Target, the flagellar protein FliT from Larsenimonas rhizosphaerae: MNDVEKSYQALVRITNSVLDAADNEDMERLAALRTQHDDAIQAVKAADEAAGTDAEFPDKARVLAFLIAKNEQIAVLLNQNKDHLTRESTRQQQQGKAQKAYLSQSI

Starting minibinder, 81 residues: DEKKLEKLKDYFLEILAILVFIGSKENGITDEDAAKIAKKLLKKTVGSDESEEHIDEKVDKVFEKNKKKFEEERAKKKKKK

Computed backbone of the complex, before any changes:
Amino acid sequence: MNDVEKSYQALVRITNSVLDAADNEDMERLAALRTQHDDAIQAVKAADEAAGTDAEFPDKARVLAFLIAKNEQIAVLLNQNKDHLTRESTRQQQQGKAQKAYLSQSI
Amino acid sequence: DEKKLEKLKDYFLEILAILVFIGSKENGITDEDAAKIAKKLLKKTVGSDESEEHIDEKVDKVFEKNKKKFEEERAKKKKKK
């Protein structure tokens, strides 16, 4: 595995750890993981700059899409800390509404 | 702590813009089009919690900083070769 692939795999691992901490609302762990995440981001940027477009990384587009999606999920969770509970309640209300319509036809 | 949460949110919004910038280089998308993509993505993420002008400025700063650094590093490599 070349240096570019290694840097992206490390970023994937730390991104998954950050997402897990965000999902559990573990602010202390998030703060600690942010430093590692920033280091991984800087390593990715340095590796891309050093290799340019000539690096053999056939999965790069797929890994970038994964990283964008996961970091979006992290940002959503952080933006919606209070709204996480509100979104859960709204989802239950929408499910209940659909169940009521279905049950009314069955009963 | 709301202040810590705000700083973490700002960090990951910046990271999201950086990843879009990197992806633009991979896919041959212009910096201008990539910035539009990043602005749309960040606005979707924060909704109405932040002004669109603030998000636009954040993305523009991230792209300008990374573009400048990217060009400097390529110039250094050409000089060393």

The site is a helical surface of FliT. In the starting model, binder helix 1 lies along a largely nonpolar stretch that includes target H37, I41, L64, I68, I74 and L78. Helix 2 meets target E72 through N79, and helix 3 faces target K45, E49 and A50. All structures and binding effects described here are computed, not measured. Each design adds mutations to the incumbent, the best design so far, and is compared with it.

Design 1, F12M/E73Y, is classified as strongly affinity-reducing in the prediction. Binder F12, on helix 1, packs among target V18, H37, I74 and L78. Methionine loses L78, and neighboring binder Y11 loses its hydrogen bond to H37. On helix 3, Y73 removes a like-charge pairing with target E49 and hydrogen-bonds to the backbone of target A50. A flexible chain may fill the pocket less well than a ring, although the two mutations are not separated.

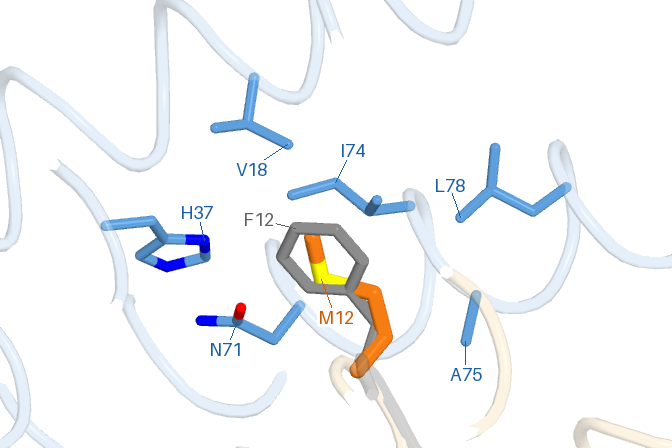
F12M beside target V18, H37, I74 and L78, with the old side chain in gray, the new one in orange and target residues in blue. These views use one predicted model apiece and draw its polar contacts as dashes; some don't hold up in repeat predictions, and the text doesn't count them.

L8D/I15R, when placed in the incumbent, shifts predicted binding very unfavorably. Binder L8 ordinarily rests on target L30 and R34, and binder I15 on target H37 and I41. The mutant cannot be placed on FliT with confidence, so its contacts are unknown. Burying new charges on the nonpolar face of helix 1 is a plausible cost.

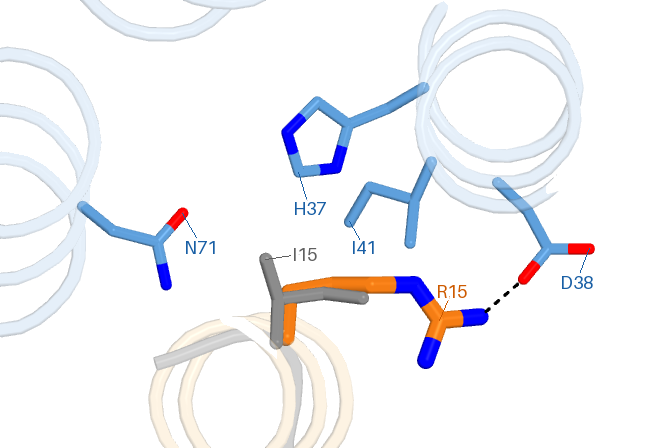
I15R with target H37, D38, I41 and N71.

For the Y11F/L19A variant, the interface is predicted to bind far worse. Binder Y11 lies against target R34, H37 and D38, hydrogen-bonding to H37 and the D38 backbone, while binder L19 contacts target L67, I68 and N71. No reliable arrangement emerges for this variant either. Phenylalanine lacks the hydroxyl and alanine lacks most of leucine's bulk, so either change could be responsible.

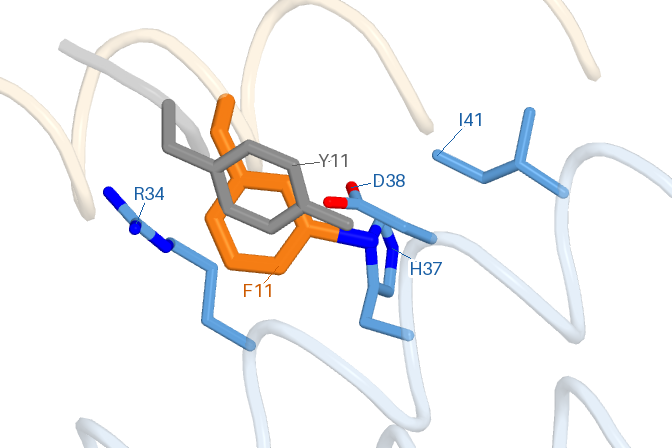
Y11F with target R34, H37, D38 and I41.

The binder with F12M/I15S is expected to underperform the incumbent. M12 touches target H37, N71 and I74 but misses V18 and L78, both reached by phenylalanine. The small, polar S15 keeps target I41 and gives up H37. Methionine again seems to fill the pocket incompletely, but serine's share of the loss is unresolved.

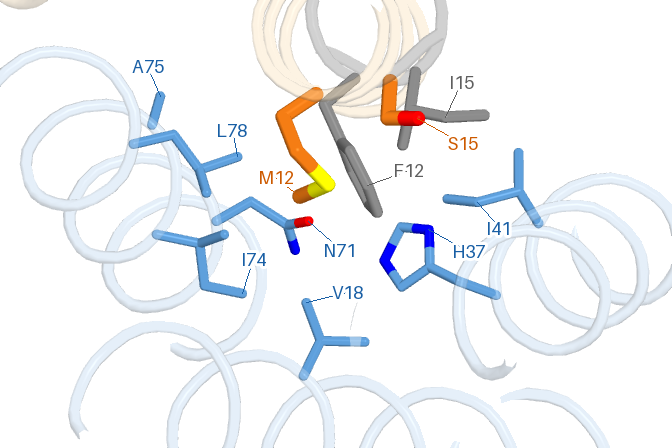
F12M and I15S among target V18, H37, I41, N71, I74 and L78.

Design 5, K69R/E73L, is computed to be about affinity-neutral. On helix 3, R69 packs on target K45 and forms a salt bridge with target E49, yet it remains a positive charge near K45, as the lysine was. L73 keeps the packing on E49 without glutamate's repulsion. These apparently helpful changes bring no clear gain, and the starting design remains the incumbent.

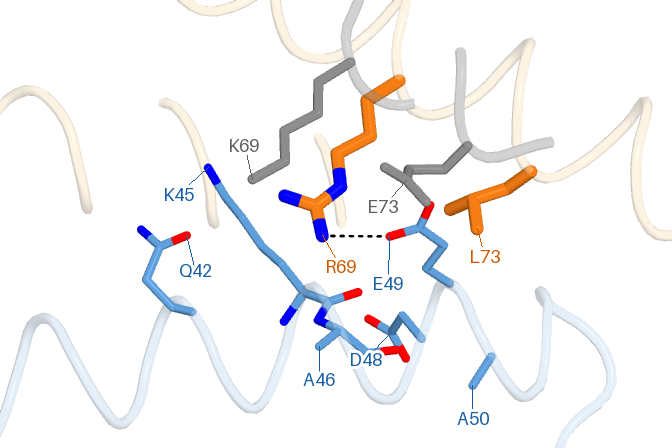
K69R and E73L facing target K45, D48, E49 and A50.

Placed in the incumbent, F12A/I18L moves modelled binding sharply in the unfavorable direction. A12 touches only target A75, abandoning V18, H37, I74 and L78. Binder I18 only grazes target K45, whereas L18 packs on both it and target I41. Binder K9 gains target L78 but loses its hydrogen bond to target N79. The vacated pocket is the likeliest cause, consistent with both F12M designs.

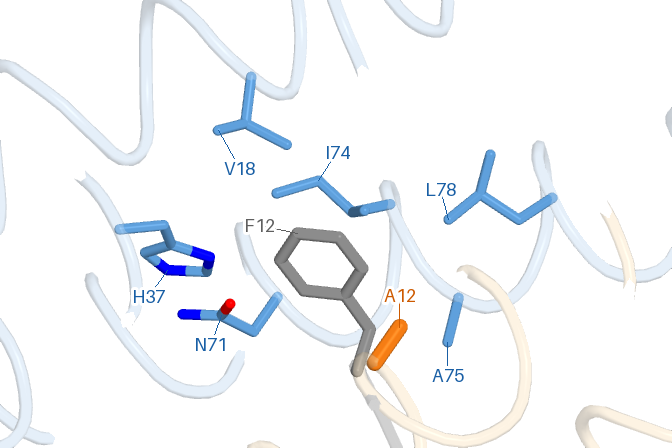
F12A with target V18, H37, I74, A75 and L78.

For the D49M/N66E variant, predicted binding is essentially no different. Binder D49, in a loop, hydrogen-bonds to target N79 while sitting near the like charge of target D83. Methionine replaces both interactions with packing on N79. On helix 3, E66 turns a hydrogen bond to target K45 into a salt bridge. These exchanges may cancel, or may each matter little.

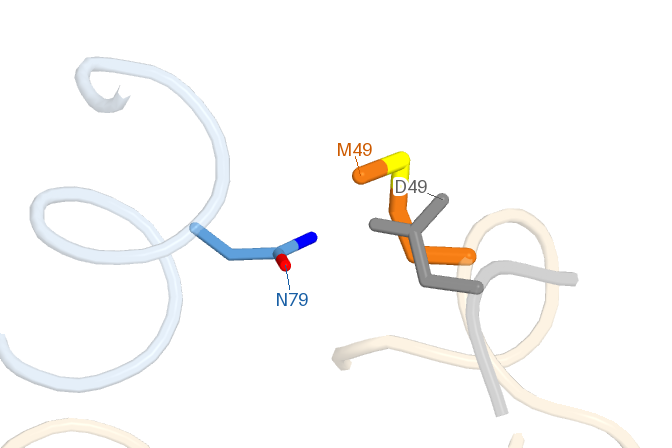
D49M next to target N79.

The binder with Y11R/I15L falls far short of the incumbent in the prediction. Its position on the target is too uncertain to assign contacts. Arginine removes the ring that lies on target R34, H37 and D38 and could bring a positive charge close to R34. Leucine alters the shape presented to target H37 and I41. The first change is more drastic, but neither is tested alone.

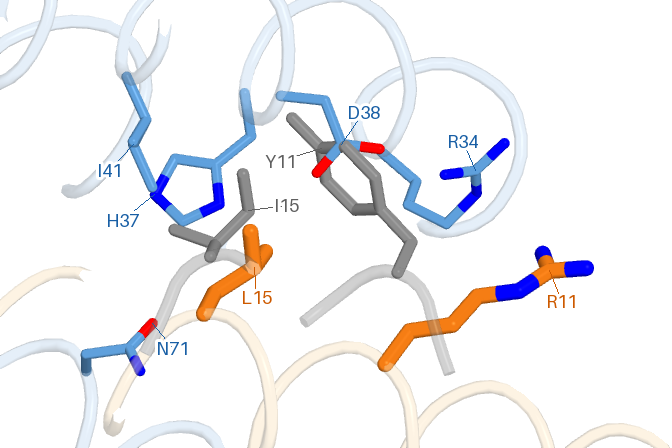
Y11R and I15L near target R34, H37, D38 and I41.

Design 9, D49N/K77L, is predicted to be roughly affinity-neutral. Binder N49 sheds the charge near target D83 but only brushes target N79. On helix 3, K77 hydrogen-bonds to the backbone of target E49 and A50, and leucine leaves little contact with either. The tolerance suggests that these peripheral hydrogen bonds contribute little in this background.

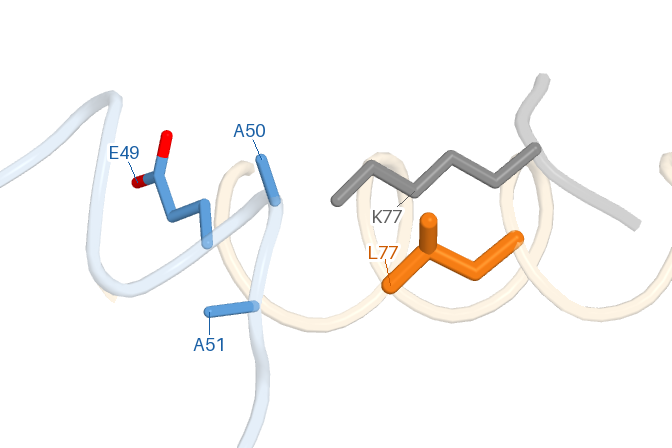
K77L beside target E49, A50 and A51.

I22L/G23L/K69F, when placed in the incumbent, favorably shifts predicted binding. Binder L22 keeps the isoleucine's contact with target L64. G23 scarcely reaches the target, whereas L23 packs on target A61, L64 and I68, and leucine also generally suits a helix better than glycine. F69 rests on target K45 without lysine's repulsion. Binder L5 loses target M27. The added nonpolar packing plausibly explains the gain, though no mutation is isolated. All three are carried forward in the new incumbent.

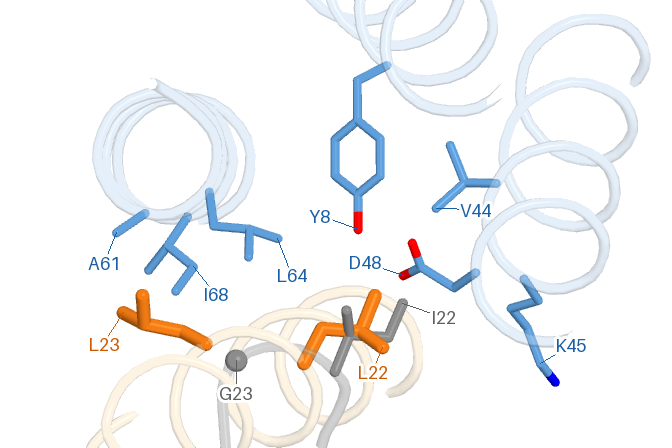
I22L and G23L with target A61, L64 and I68.

For the L5V/Y11V/L16T variant, the modelled interface binds worse. All three mutations shrink helix 1 side chains. V5 exchanges target L78 and K82 for M27. V11 retains only target R34, losing tyrosine's packing and hydrogen bonds at H37 and D38. Binder L16 spans target I68, N71 and E72, but threonine just skims N71. The losses at 11 and 16 probably outweigh new contacts made by binder E2 and I18.

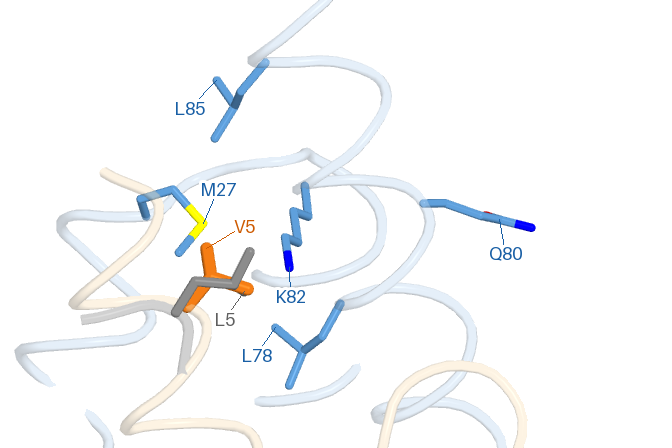
L5V with target M27, L78, K82 and L85.

The binder with I15S/E26V is predicted to outbind the incumbent. S15 trades packing on target H37 and I41 for a hydrogen bond to target N71, while binder I18 and L19 now pack on I41. V26 gives up a salt bridge with target K60 but packs on K60 and A61. Neighbors may be compensating for the smaller residue at 15. Since I15S also appears in a weaker design alongside F12M, its effect may depend on an intact F12. This pair is retained in the incumbent.

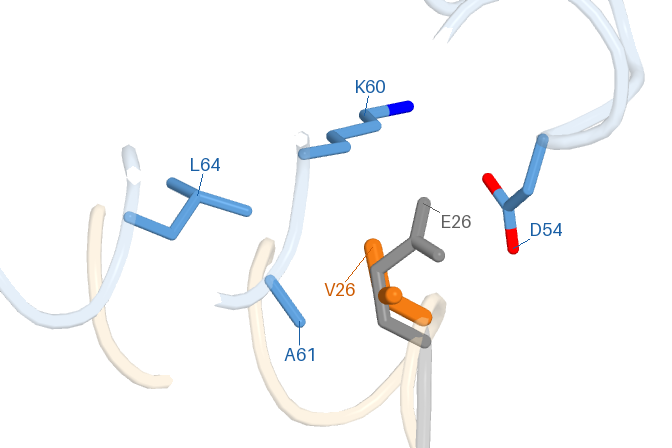
E26V with target D54, K60, A61 and L64.

Design 13, K9E/L13V, is classified as affinity-reducing by computation. Binder E9 preserves the hydrogen bond to target N79 and converts a like-charge pairing with target K82 into a salt bridge. V13 loses leucine's marginal contact with target A75. Elsewhere, the salt bridge from binder K44 to target E72 disappears. That loss may offset the new ion pair, but the contacts do not clearly explain the decline.

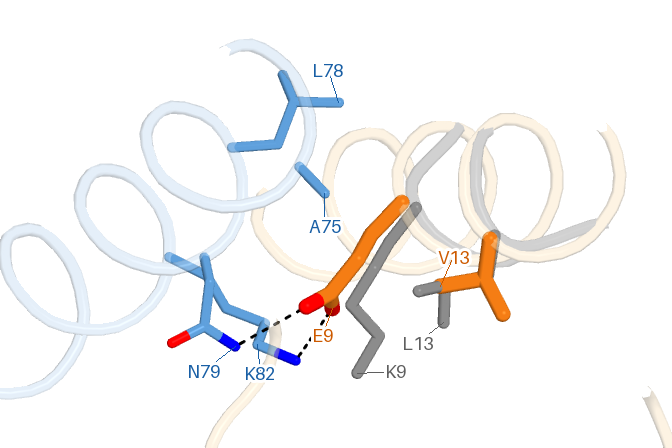
K9E and L13V near target A75, L78, N79 and K82.

Introduced into the incumbent, L5V/T45A shifts modelled binding favorably. Binder V5 leaves target M27 and L78, keeps K82 and gains L85. On helix 2, T45 packs on target A75 and V76, which alanine only lightly touches. Binder L13 now packs on A75, while binder L41 loses target E72. Smaller side chains may let the helices settle differently, although the contacts give no firm explanation. Both mutations are kept, making this the incumbent.

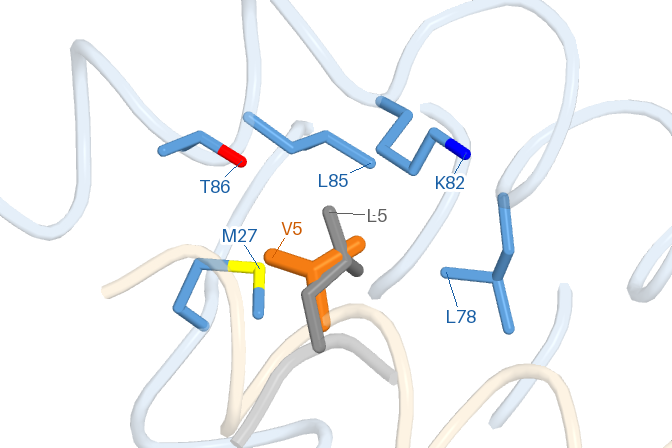
L5V with target M27, L78, K82, L85 and T86.

For the K9L/K76E variant, the interface is expected to bind about the same. Binder L9 forfeits the hydrogen bond to target N79 but packs on target A75, L78, N79 and K82. Binder E6 loses its salt bridge with K82, and binder L13 loses A75. Binder position 76 makes no lasting contact as either residue. Added packing appears to balance the lost interactions.

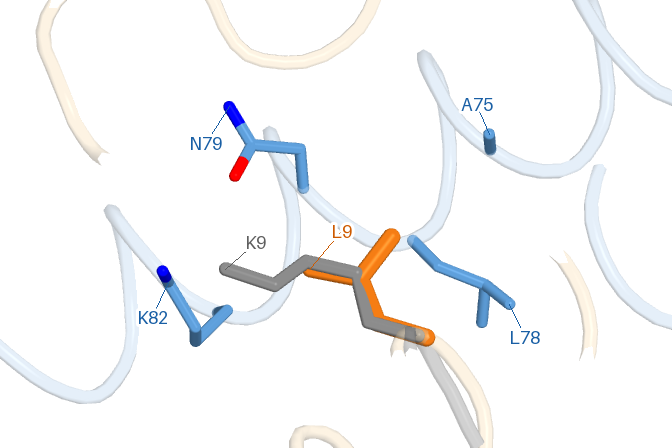
K9L among target A75, L78, N79 and K82.

The binder with V46G/E73Y is computed to underperform the incumbent. On helix 2, G46 keeps the backbone hydrogen bond to target N79 but loses valine's packing there. Y73 contacts target E49 and A50. Binder F12 slips off target L78, and binder D49 loses its hydrogen bond to N79. Glycine may loosen this region, although the tyrosine could also contribute.

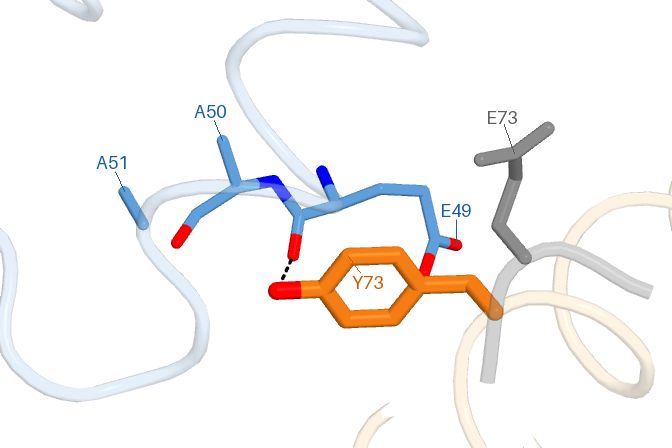
E73Y facing target E49, A50 and A51.

Design 17, E2Y/L41D, is approximately affinity-neutral in the prediction. Binder E2 hardly contacts target T86, while tyrosine packs on both T86 and K82. Binder residue 41 stays at the fringe of target I68 and E72 as either leucine or aspartate. Both positions seem too peripheral to matter much, and neither mutation is retained.

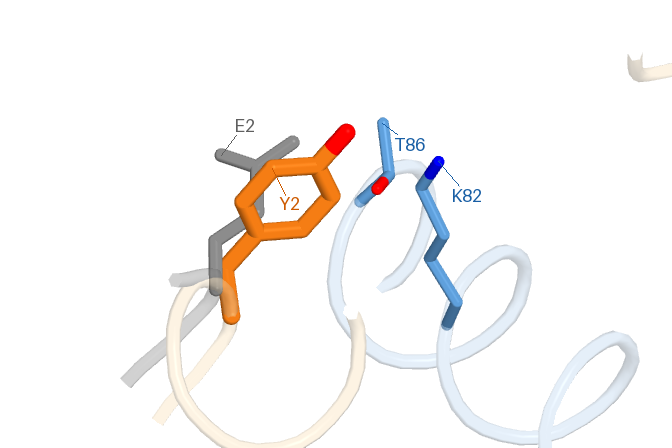
E2Y beside target K82 and T86.

D1M/F70Y/K77N, when placed in the incumbent, unfavorably shifts predicted binding. At the binder's N terminus, M1 gains packing on target L85. On helix 3, F70 lies against target K45, D48 and E49, but tyrosine makes only glancing contact with K45 and D48. N77 loses lysine's salt bridge and backbone hydrogen bond to E49. Because K77L was tolerated earlier, the lost packing at 70 is a reasonable suspect, though the backgrounds differ.

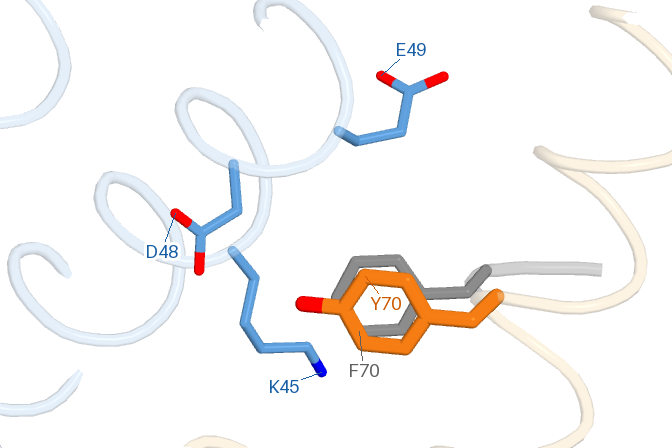
F70Y with target K45, D48 and E49.

For the I55V/E73Y variant, the interface is predicted to bind worse. Binder residue 55 has no stable target contact before or after mutation. Y73 still packs on target E49, but binder K77 loses its salt bridge there, binder F70 loses target D48, and binder V46 no longer packs on target N79. Every design containing E73Y is computed to be weaker, so the ring may disturb this edge, though it is never tested alone.

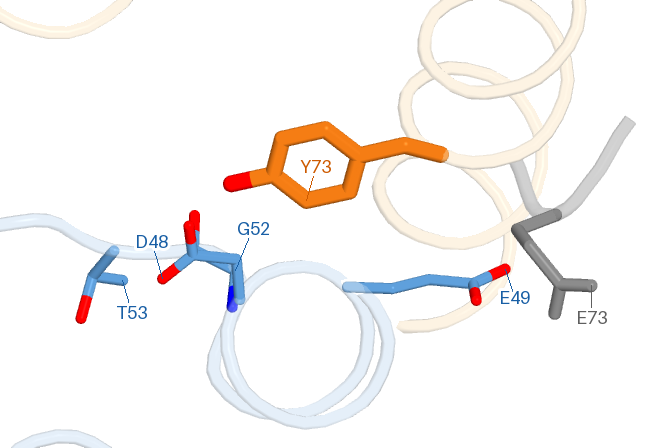
E73Y near target D48, E49, G52 and T53, with the old binder laid onto the new pose.

The best design overall is design 14, which combines L5V/I15S/I22L/G23L/E26V/T45A/K69F. It has a confidently modelled interface and is predicted to bind far better than the start.

Final sequence: DEKKVEKLKDYFLESLAILVFLLSKVNGITDEDAAKIAKKLLKKAVGSDESEEHIDEKVDKVFEKNKKFFEEERAKKKKKK

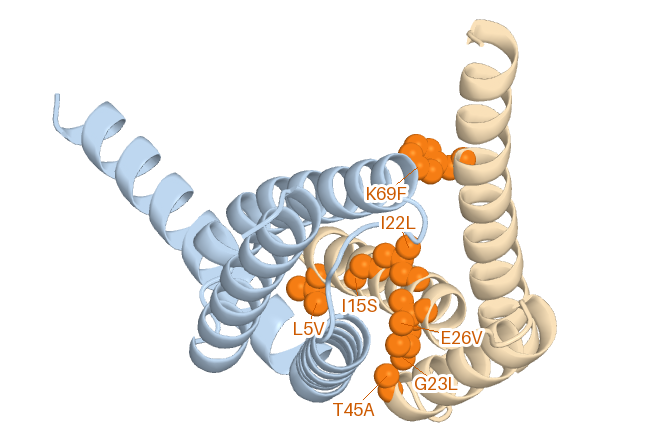
The final complex, with the target in pale blue, the binder in pale orange and side chains that differ from the start as orange spheres.

For this target, the predictions favor an interface carried by helix 1. Its core is binder F12, filling the pocket of target V18, H37, I74 and L78, and binder Y11, supplying a ring and hydrogen bonds at target H37 and D38. Binder leucines 8, 16 and 19 flank that core. Nonpolar residues at binder 22, 23 and 26 extend it over target K60, A61, L64 and I68. With F12 intact, serine fits at binder 15, where it can hydrogen-bond to target N71. Small residues are accommodated at binder 5 and 45, with V46 packing on target N79 and phenylalanines 69 and 70 covering target K45.

The predictions disfavor designs that replace binder Y11 or F12, shrink L16 or L19, introduce charges at 8 and 15, or carry G46, Y70 or Y73, although each of these changes comes with other mutations. Designs that add salt bridges at the rim show no predicted gain, so the models favor preserving the aromatic core and extending the nonpolar packing along helix 1.